The binder covered a mostly looped surface of the sulfur carrier protein ThiS, where acidic side chains lay around a small hydrophobic patch and an accessible stretch of backbone. It was a 124-residue nanobody that met this surface with its framework as well as its three CDR loops.

Target sequence: MIKLNNRECEWQEGLTVQELLKLKTFTYPRIIVYVNDKIISPEDYASTIIEDGDKVKAIHLMAGG

Starting nanobody: QVQLVESGGGLVQAGGSLRLSCAASRRISDFNFVAWFRQAPGKEREFVAKIRNIGGSTTYGDSVKGRFTISRDNAEYLVYLQMDSLKPEDTAVYYCAARERTSSSSRSPYYSYWGQGTQVTVSS

Backbone model:
Amino acid sequence: MIKLNNRECEWQEGLTVQELLKLKTFTYPRIIVYVNDKIISPEDYASTIIEDGDKVKAIHLMAGG
Amino acid sequence: QVQLVESGGGLVQAGGSLRLSCAASRRISDFNFVAWFRQAPGKEREFVAKIRNIGGSTTYGDSVKGRFTISRDNAEYLVYLQMDSLKPEDTAVYYCAARERTSSSSRSPYYSYWGQGTQVTVSS
Repeated sequence: MIKLNNRECEWQEGLTVQELLKLKTFTYPRIIVYVNDKIISPEDYASTIIEDGDKVKAIHLMAGG
Repeated sequence: QVQLVESGGGLVQAGGSLRLSCAASRRISDFNFVAWFRQAPGKEREFVAKIRNIGGSTTYGDSVKGRFTISRDNAEYLVYLQMDSLKPEDTAVYYCAARERTSSSSRSPYYSYWGQGTQVTVSS
């Protein structure tokens, strides 16, 4: 299990940041992702492997309105 | 920049053995873990085996438990995957991957590096 935005989330070996965002439909254009309080650049989403016990935060930045 | 290069793939008869190697451009101890994945045509990537840096603990996918063994040499830049009792369903491209333990580059400390893959084919 991992934490996604402070809620428990299912995890499997080999899960990447990109796959996690797709599974949870986080497709908004301005998303900031942290793994264990470290920011992950969008260019690294597909290659960044999430490990069991990781704390992930995906923050949607909305323009006012 | 980290480079991972797999080798040791090839054609082998069912019931045979192969040993894959993953050569890293940095010491294996610099990573959080090193893992093997595989992907057969038309299938999703599958976890095969992982070895963690500290303690050397290992984890295996259910389909390979008891047949495959992952190991490393901390004095060298190599991780091995010993594959015994091979079956046709083990046919796949095998990839080595390693998760960054600490960043000395512009990459995130949780970035993972991937090799180009090596083909393993198990006949009848």

Residues are numbered sequentially along each chain, not by an antibody scheme. Every structure and binding outcome here came from prediction, and nothing was measured.

At the start, binder residues Phe33, Arg99, Ser112 and Trp114 gathered around the target's Ile49. Binder Arg45, Lys50, Arg99 and Arg107 formed salt bridges with the surrounding acids.

Round 1 changed arginine 99 to asparagine in CDR3. The arginine had hydrogen-bonded to the backbone of target Ile49, rested against Glu51 and formed a salt bridge with Asp54. Predicted affinity decreased relative to the starting design, which was kept. The variant had no reliable placement on the target. Asparagine is shorter and uncharged, so in this sequence the lost salt bridge may have gone uncompensated.

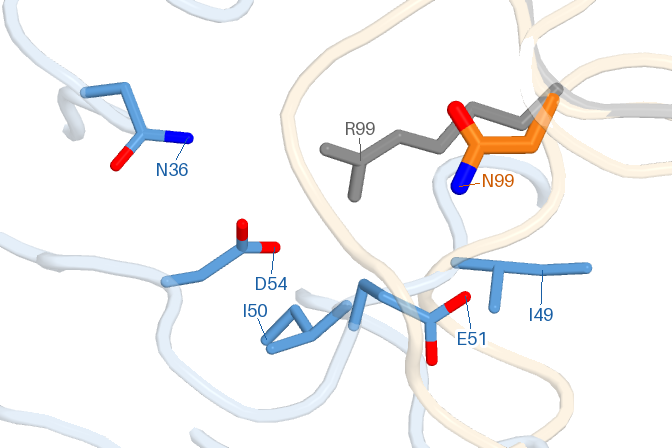
Arginine 99 to asparagine, overlaid on the starting pose, with the old side chain gray, the new one orange and target residues including Ile49, Glu51 and Asp54 blue. In every panel, a dashed line is a polar contact in that particular model; only those that persist from model to model count as bonds in the text.

Round 2 combined threonine 102 to valine with arginine 107 to aspartate, both in CDR3. Thr102 had made no lasting contact, while Arg107 had paired with target Asp44. The combination was predicted to harm binding and was dropped. Its bound arrangement was uncertain. Placing an acid near Asp44 was a plausible cause, although this round alone could not separate the mutations.

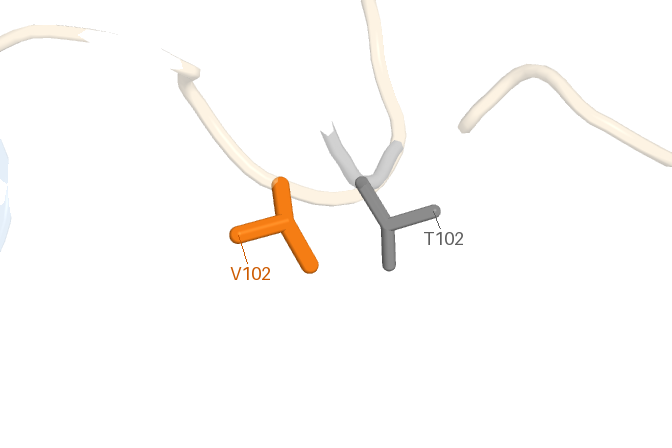
Threonine 102 to valine, overlaid on the starting pose, with no target residue near enough to be drawn.

Round 3 made arginine 107 to aspartate alone, replacing the salt-bridge partner of target Asp44. The resulting nanobody was expected to be a weaker binder than the starting design, and it could not be placed with confidence. The charge reversal was thus unfavorable by itself, probably because it exchanged attraction for repulsion at an acidic surface.

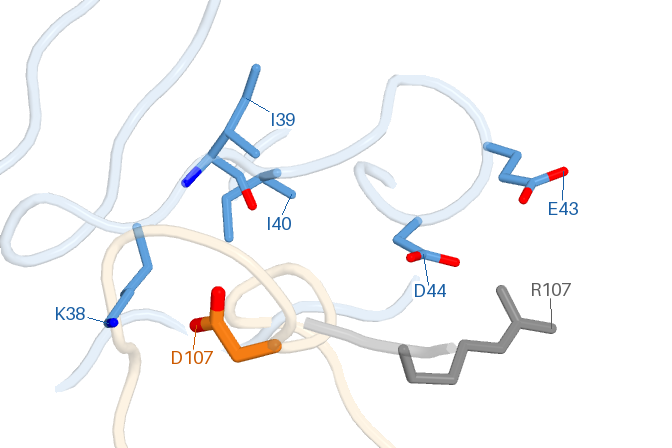
Arginine 107 to aspartate, overlaid on the starting pose near target Lys38, Glu43 and Asp44.

Round 4 joined arginine 99 to asparagine with arginine 107 to aspartate. These arginines had paired with target Asp54 and Asp44, respectively. In the prediction, the variant performed worse than the starting design. No dependable contacts emerged, but removing both salt bridges while adding negative charge likely suited the target poorly.

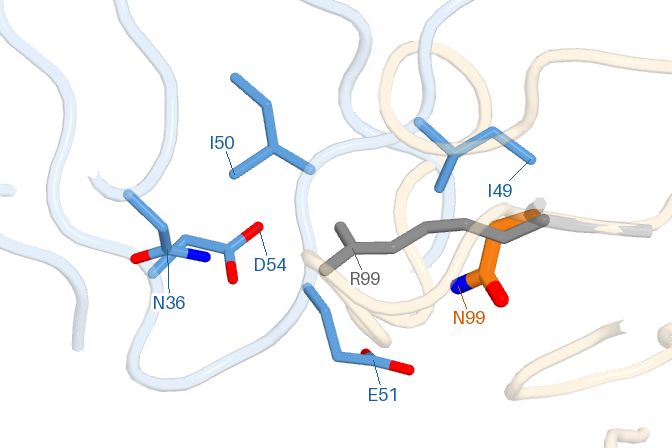
Arginine 99 to asparagine in the round 4 variant, overlaid on the starting pose beside target Ile49, Glu51 and Asp54.

Round 5 paired arginine 99 to asparagine with serine 112 to alanine, also in CDR3. Both old side chains had hydrogen-bonded to the backbone of target Ile49. Ser112 had also packed against that residue and made a backbone-to-backbone hydrogen bond with target Ser47. The pair was predicted to be detrimental relative to the starting design, and the complex was poorly defined. Alanine lacks serine's hydroxyl, but its share of the effect was unclear because Asn99 alone had already been unfavorable.

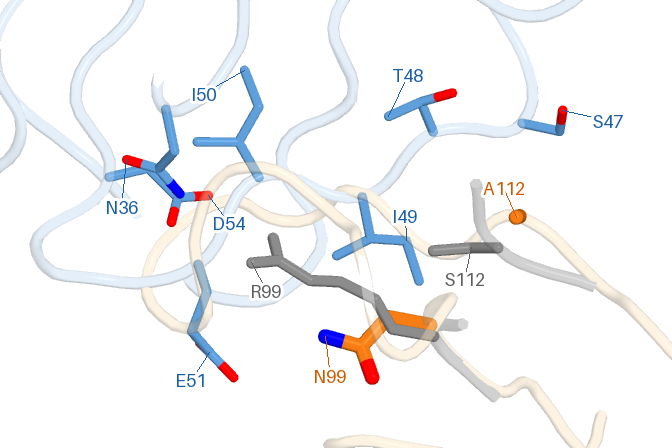
Arginine 99 to asparagine and serine 112 to alanine, overlaid on the starting pose near target Ser47, Ile49 and Asp54.

Round 6 changed serine 112 to lysine, where the binder had lain against target Ser47 and Ile49. The variant was computed to bind less strongly than the starting design, with no trustworthy binding geometry. A long, charged side chain probably could not reproduce serine's short hydrogen bond to the backbone, even on an acidic target.

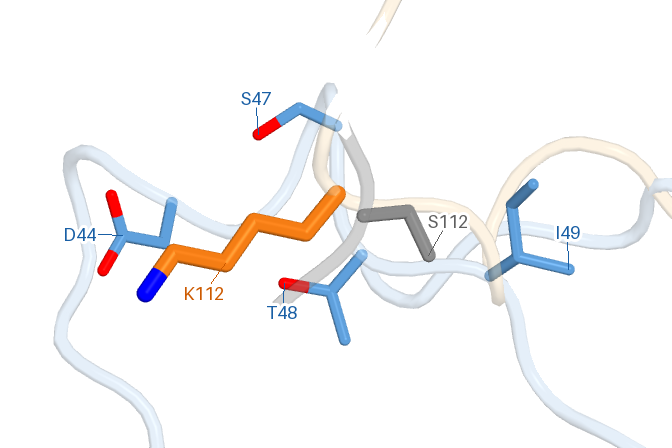
Serine 112 to lysine, overlaid on the starting pose beside target Asp44, Ser47, Thr48 and Ile49.

Round 7 introduced phenylalanine 33 to methionine in CDR1 and arginine 99 to threonine. Both old residues had contacted target Ile49 and Glu51, and the arginine had also reached Asp54. Modelled affinity fell compared with the starting design. The variant's position was unresolved, and the loss of the flat aromatic ring, the arginine's contacts or both could have been responsible.

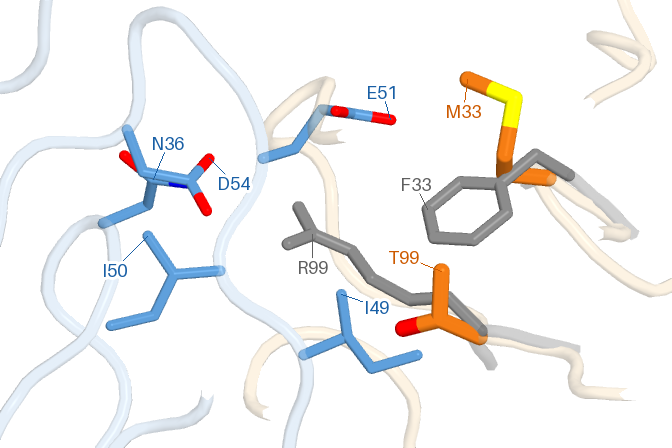
Phenylalanine 33 to methionine and arginine 99 to threonine, overlaid on the starting pose near target Ile49, Glu51 and Asp54.

Round 8 changed arginine 107 to tyrosine, again replacing the partner of target Asp44. For predicted binding, the mutation was harmful, and no convincing complex emerged. Since a neutral ring and an acid had both fared worse, the positive charge probably mattered here.

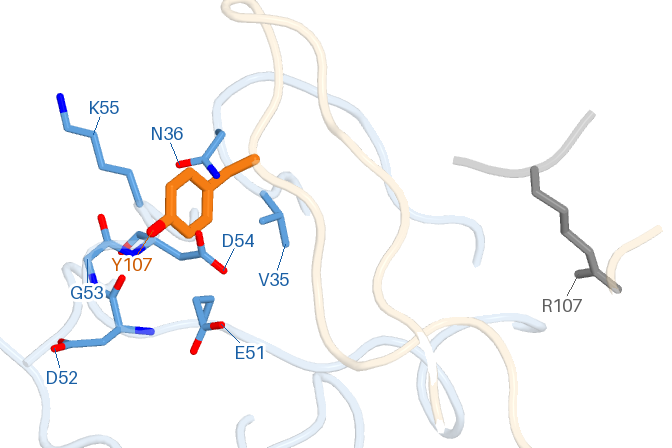
Arginine 107 to tyrosine, overlaid on the starting pose, with target residues including Asn36, Asp52 and Asp54.

Round 9 combined phenylalanine 33 to valine with threonine 59 to arginine in CDR2. Phe33 had lain against target Ile49 and Glu51, whereas Thr59 had only grazed Glu13. Carrying both mutations, the nanobody was predicted to be a weaker binder than the starting design. Its contacts could not be established. Valine may have covered Ile49 less well, though Phe33 was never mutated alone.

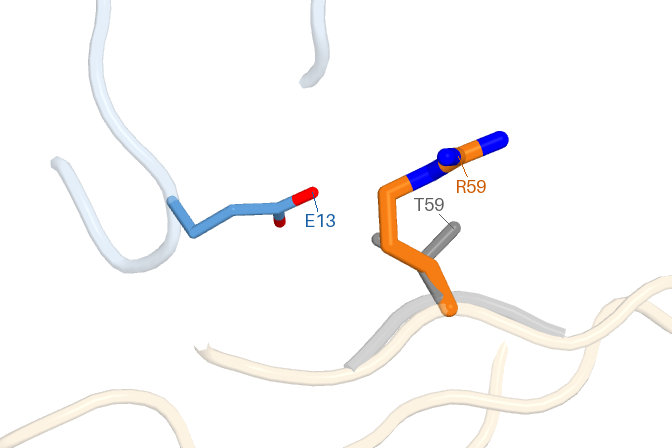
Threonine 59 to arginine, overlaid on the starting pose near target Glu13.

Round 10 made tyrosine 111 to tryptophan and serine 112 to glycine in CDR3. Tyr111 had packed against target Asp44 and Ser47, and Ser112 had bonded to the backbone of Ser47 and Ile49. The modelled variant performed worse than the starting design and lacked a well-defined fit. Glycine's missing hydroxyl and added flexibility offered one explanation, and tryptophan's bulk another.

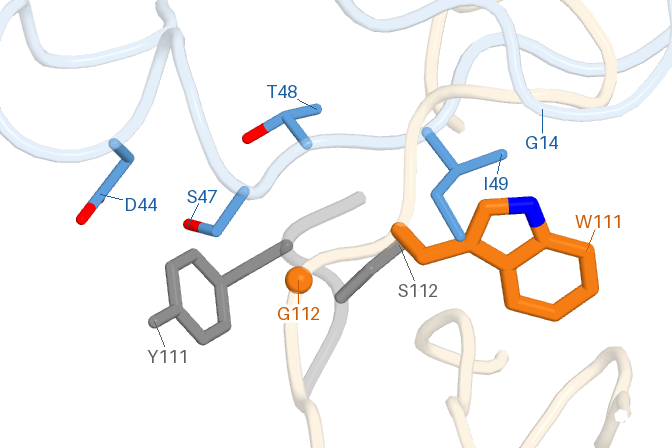
Tyrosine 111 to tryptophan and serine 112 to glycine, overlaid on the starting pose near target Asp44, Ser47 and Ile49.

Round 11 changed tyrosine 111 to threonine, putting a small polar residue in place of the ring that had touched target Asp44 and Ser47. The mutation was predicted to be about neutral, so the starting sequence remained the best design so far. Thr111 made no persistent contact, while binder Arg52 gained a salt bridge with target Glu51. Either the ring had contributed little or the new bridge offset its loss.

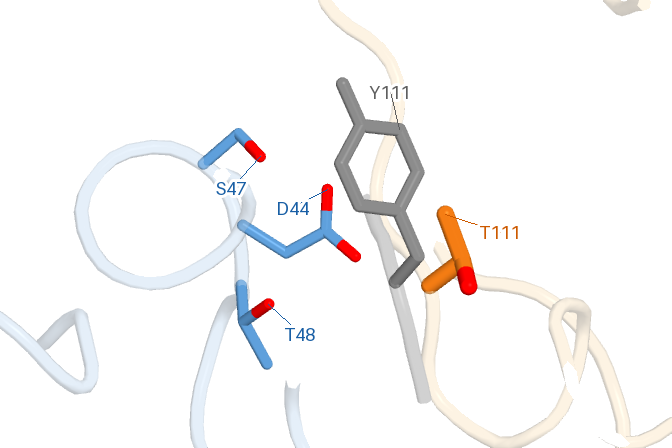
Tyrosine 111 to threonine, with target Asp44, Ser47 and Thr48.

Round 12 combined threonine 102 to valine with tyrosine 111 to arginine. Thr102 had lacked a regular partner, and Tyr111 had rested on target Asp44 and Ser47. The variant was computed to bind more strongly than the starting design, and both mutations were carried forward. Arg111 formed a salt bridge with target Asp44, while Val102 brushed target Lys38. The new charge pair was chemically well suited to the site, but neither mutation was tested alone, so the gain belonged to the two together.

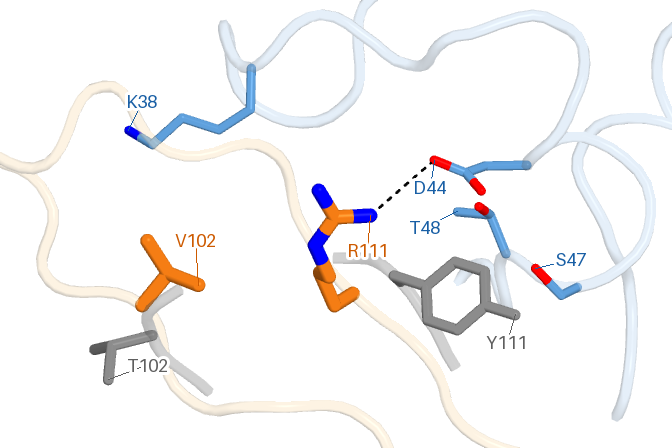
Tyrosine 111 to arginine and threonine 102 to valine, with target Lys38, Asp44, Ser47 and Thr48.

Round 13 added arginine 99 to tyrosine and serine 103 to aspartate in CDR3. Arg99 had still engaged target Asp54 and the Ile49 backbone, and Ser103 had lightly touched target Lys38. Predicted affinity decreased sharply against the best design so far, and the pair was discarded. No reliable complex was obtained. A bulky ring may have fitted poorly at position 99, or the added acid may have been repelled by the target's own.

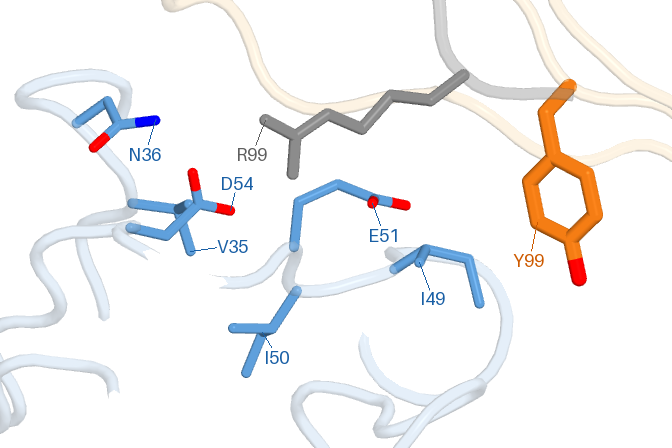
Arginine 99 to tyrosine, with target residues including Ile49, Glu51 and Asp54.

Round 14 made arginine 52 to lysine in CDR2 and valine 102 to leucine. In the best design so far, Arg52 had no consistent contact and Val102 only skimmed target Lys38. For predicted binding, the mutations were essentially inconsequential, and they were not kept. Lys52 likewise found no stable partner and Leu102 still just reached Lys38, as might be expected of conservative changes at the rim of an interface.

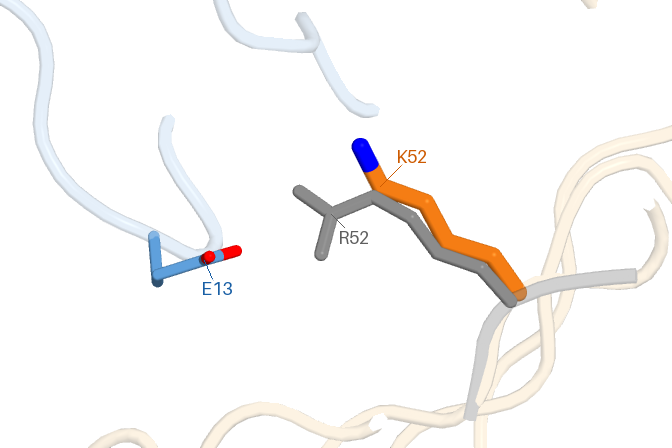
Arginine 52 to lysine, with target Glu13.

Round 15 changed arginine 99 to asparagine in the design carrying Val102 and Arg111. The arginine had bonded to the backbone of target Ile49 and paired with Asp54. This nanobody was predicted to be a far stronger binder than the best design so far, and the mutation was retained.

Asn99 kept the backbone hydrogen bond without the salt bridge. Binder Phe37 gained packing against target Ile49, and binder Tyr110 gave up its hydrogen bond and packing with target Asn36 while gaining contact with Ile40 and Thr48. Binder Arg111 lost its bridge to Asp44. The smaller residue may have allowed a closer hydrophobic fit. Because the same mutation had been unfavorable in round 1, its benefit apparently depended on Val102, Arg111 or both, though the contacts did not show how.

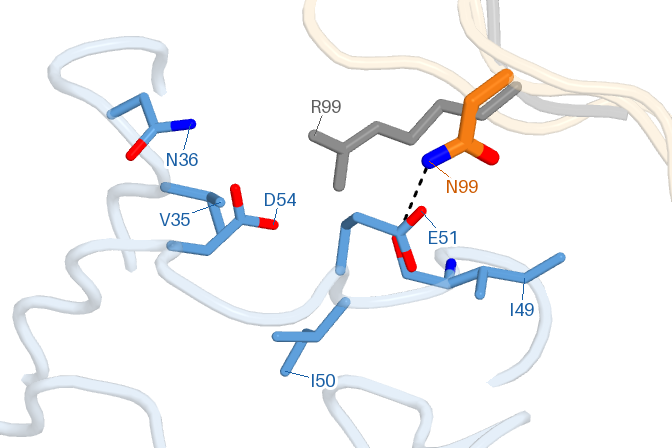
Arginine 99 to asparagine, with target residues including Asn36, Ile49, Glu51 and Asp54.

Round 16 changed serine 112 to leucine. The serine had packed against target Thr48 and Ile49 and hydrogen-bonded to the Ile49 backbone. The mutation was predicted to be highly detrimental relative to the best design so far and was dropped. The variant could not be reliably positioned. Leucine probably crowded the site and, like every other replacement tried here, lacked the hydroxyl that bonded to the backbone.

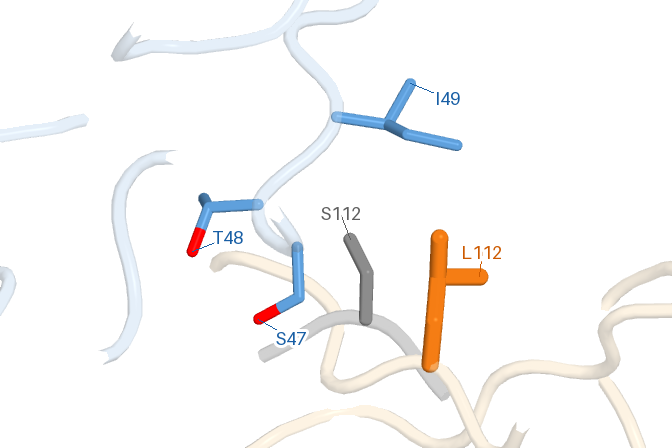
Serine 112 to leucine, with target Ser47, Thr48 and Ile49.

The best design overall came from round 15 and carried arginine 99 to asparagine, threonine 102 to valine and tyrosine 111 to arginine. It was predicted to bind far better than the start, with moderate confidence in the modelled interface.

Final nanobody: QVQLVESGGGLVQAGGSLRLSCAASRRISDFNFVAWFRQAPGKEREFVAKIRNIGGSTTYGDSVKGRFTISRDNAEYLVYLQMDSLKPEDTAVYYCAANERVSSSSRSPYRSYWGQGTQVTVSS

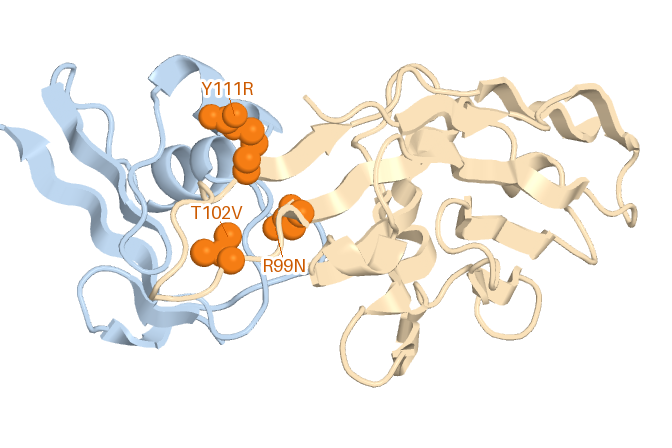
The final complex, with the target pale blue, the binder pale orange and side chains that differ from the start as orange spheres.

The predictions favored a binder that surrounded target Ile49 with aromatic side chains, here Phe33, Phe37 and Trp114, and bonded to its backbone through the compact polar residues Asn99 and Ser112. Binder Tyr110 supplied both kinds of contact, packing against target Val35, Lys38, Ile40 and Thr48 and hydrogen-bonding to Asp54 and the backbone of Ile49 and Glu51. Around this center, basic residues suited the target's acids: binder Arg45 met Glu19, Lys50 met Glu13 and Glu51, and Arg52 met Glu51. Many of these roles rested on modelled contacts alone.

Position 111 tolerated threonine and accepted arginine alongside Val102, but Asn99 was favored only with Val102 and Arg111 present. The predictions argued against replacing Ser112, especially with a large residue, and against exchanging Arg107 for an acid or an aromatic ring, at least in the starting design. More tentatively, since these mutations came in pairs, they also disfavored removing the ring of Phe33 or combining a bulky ring at position 99 with an extra acid in CDR3.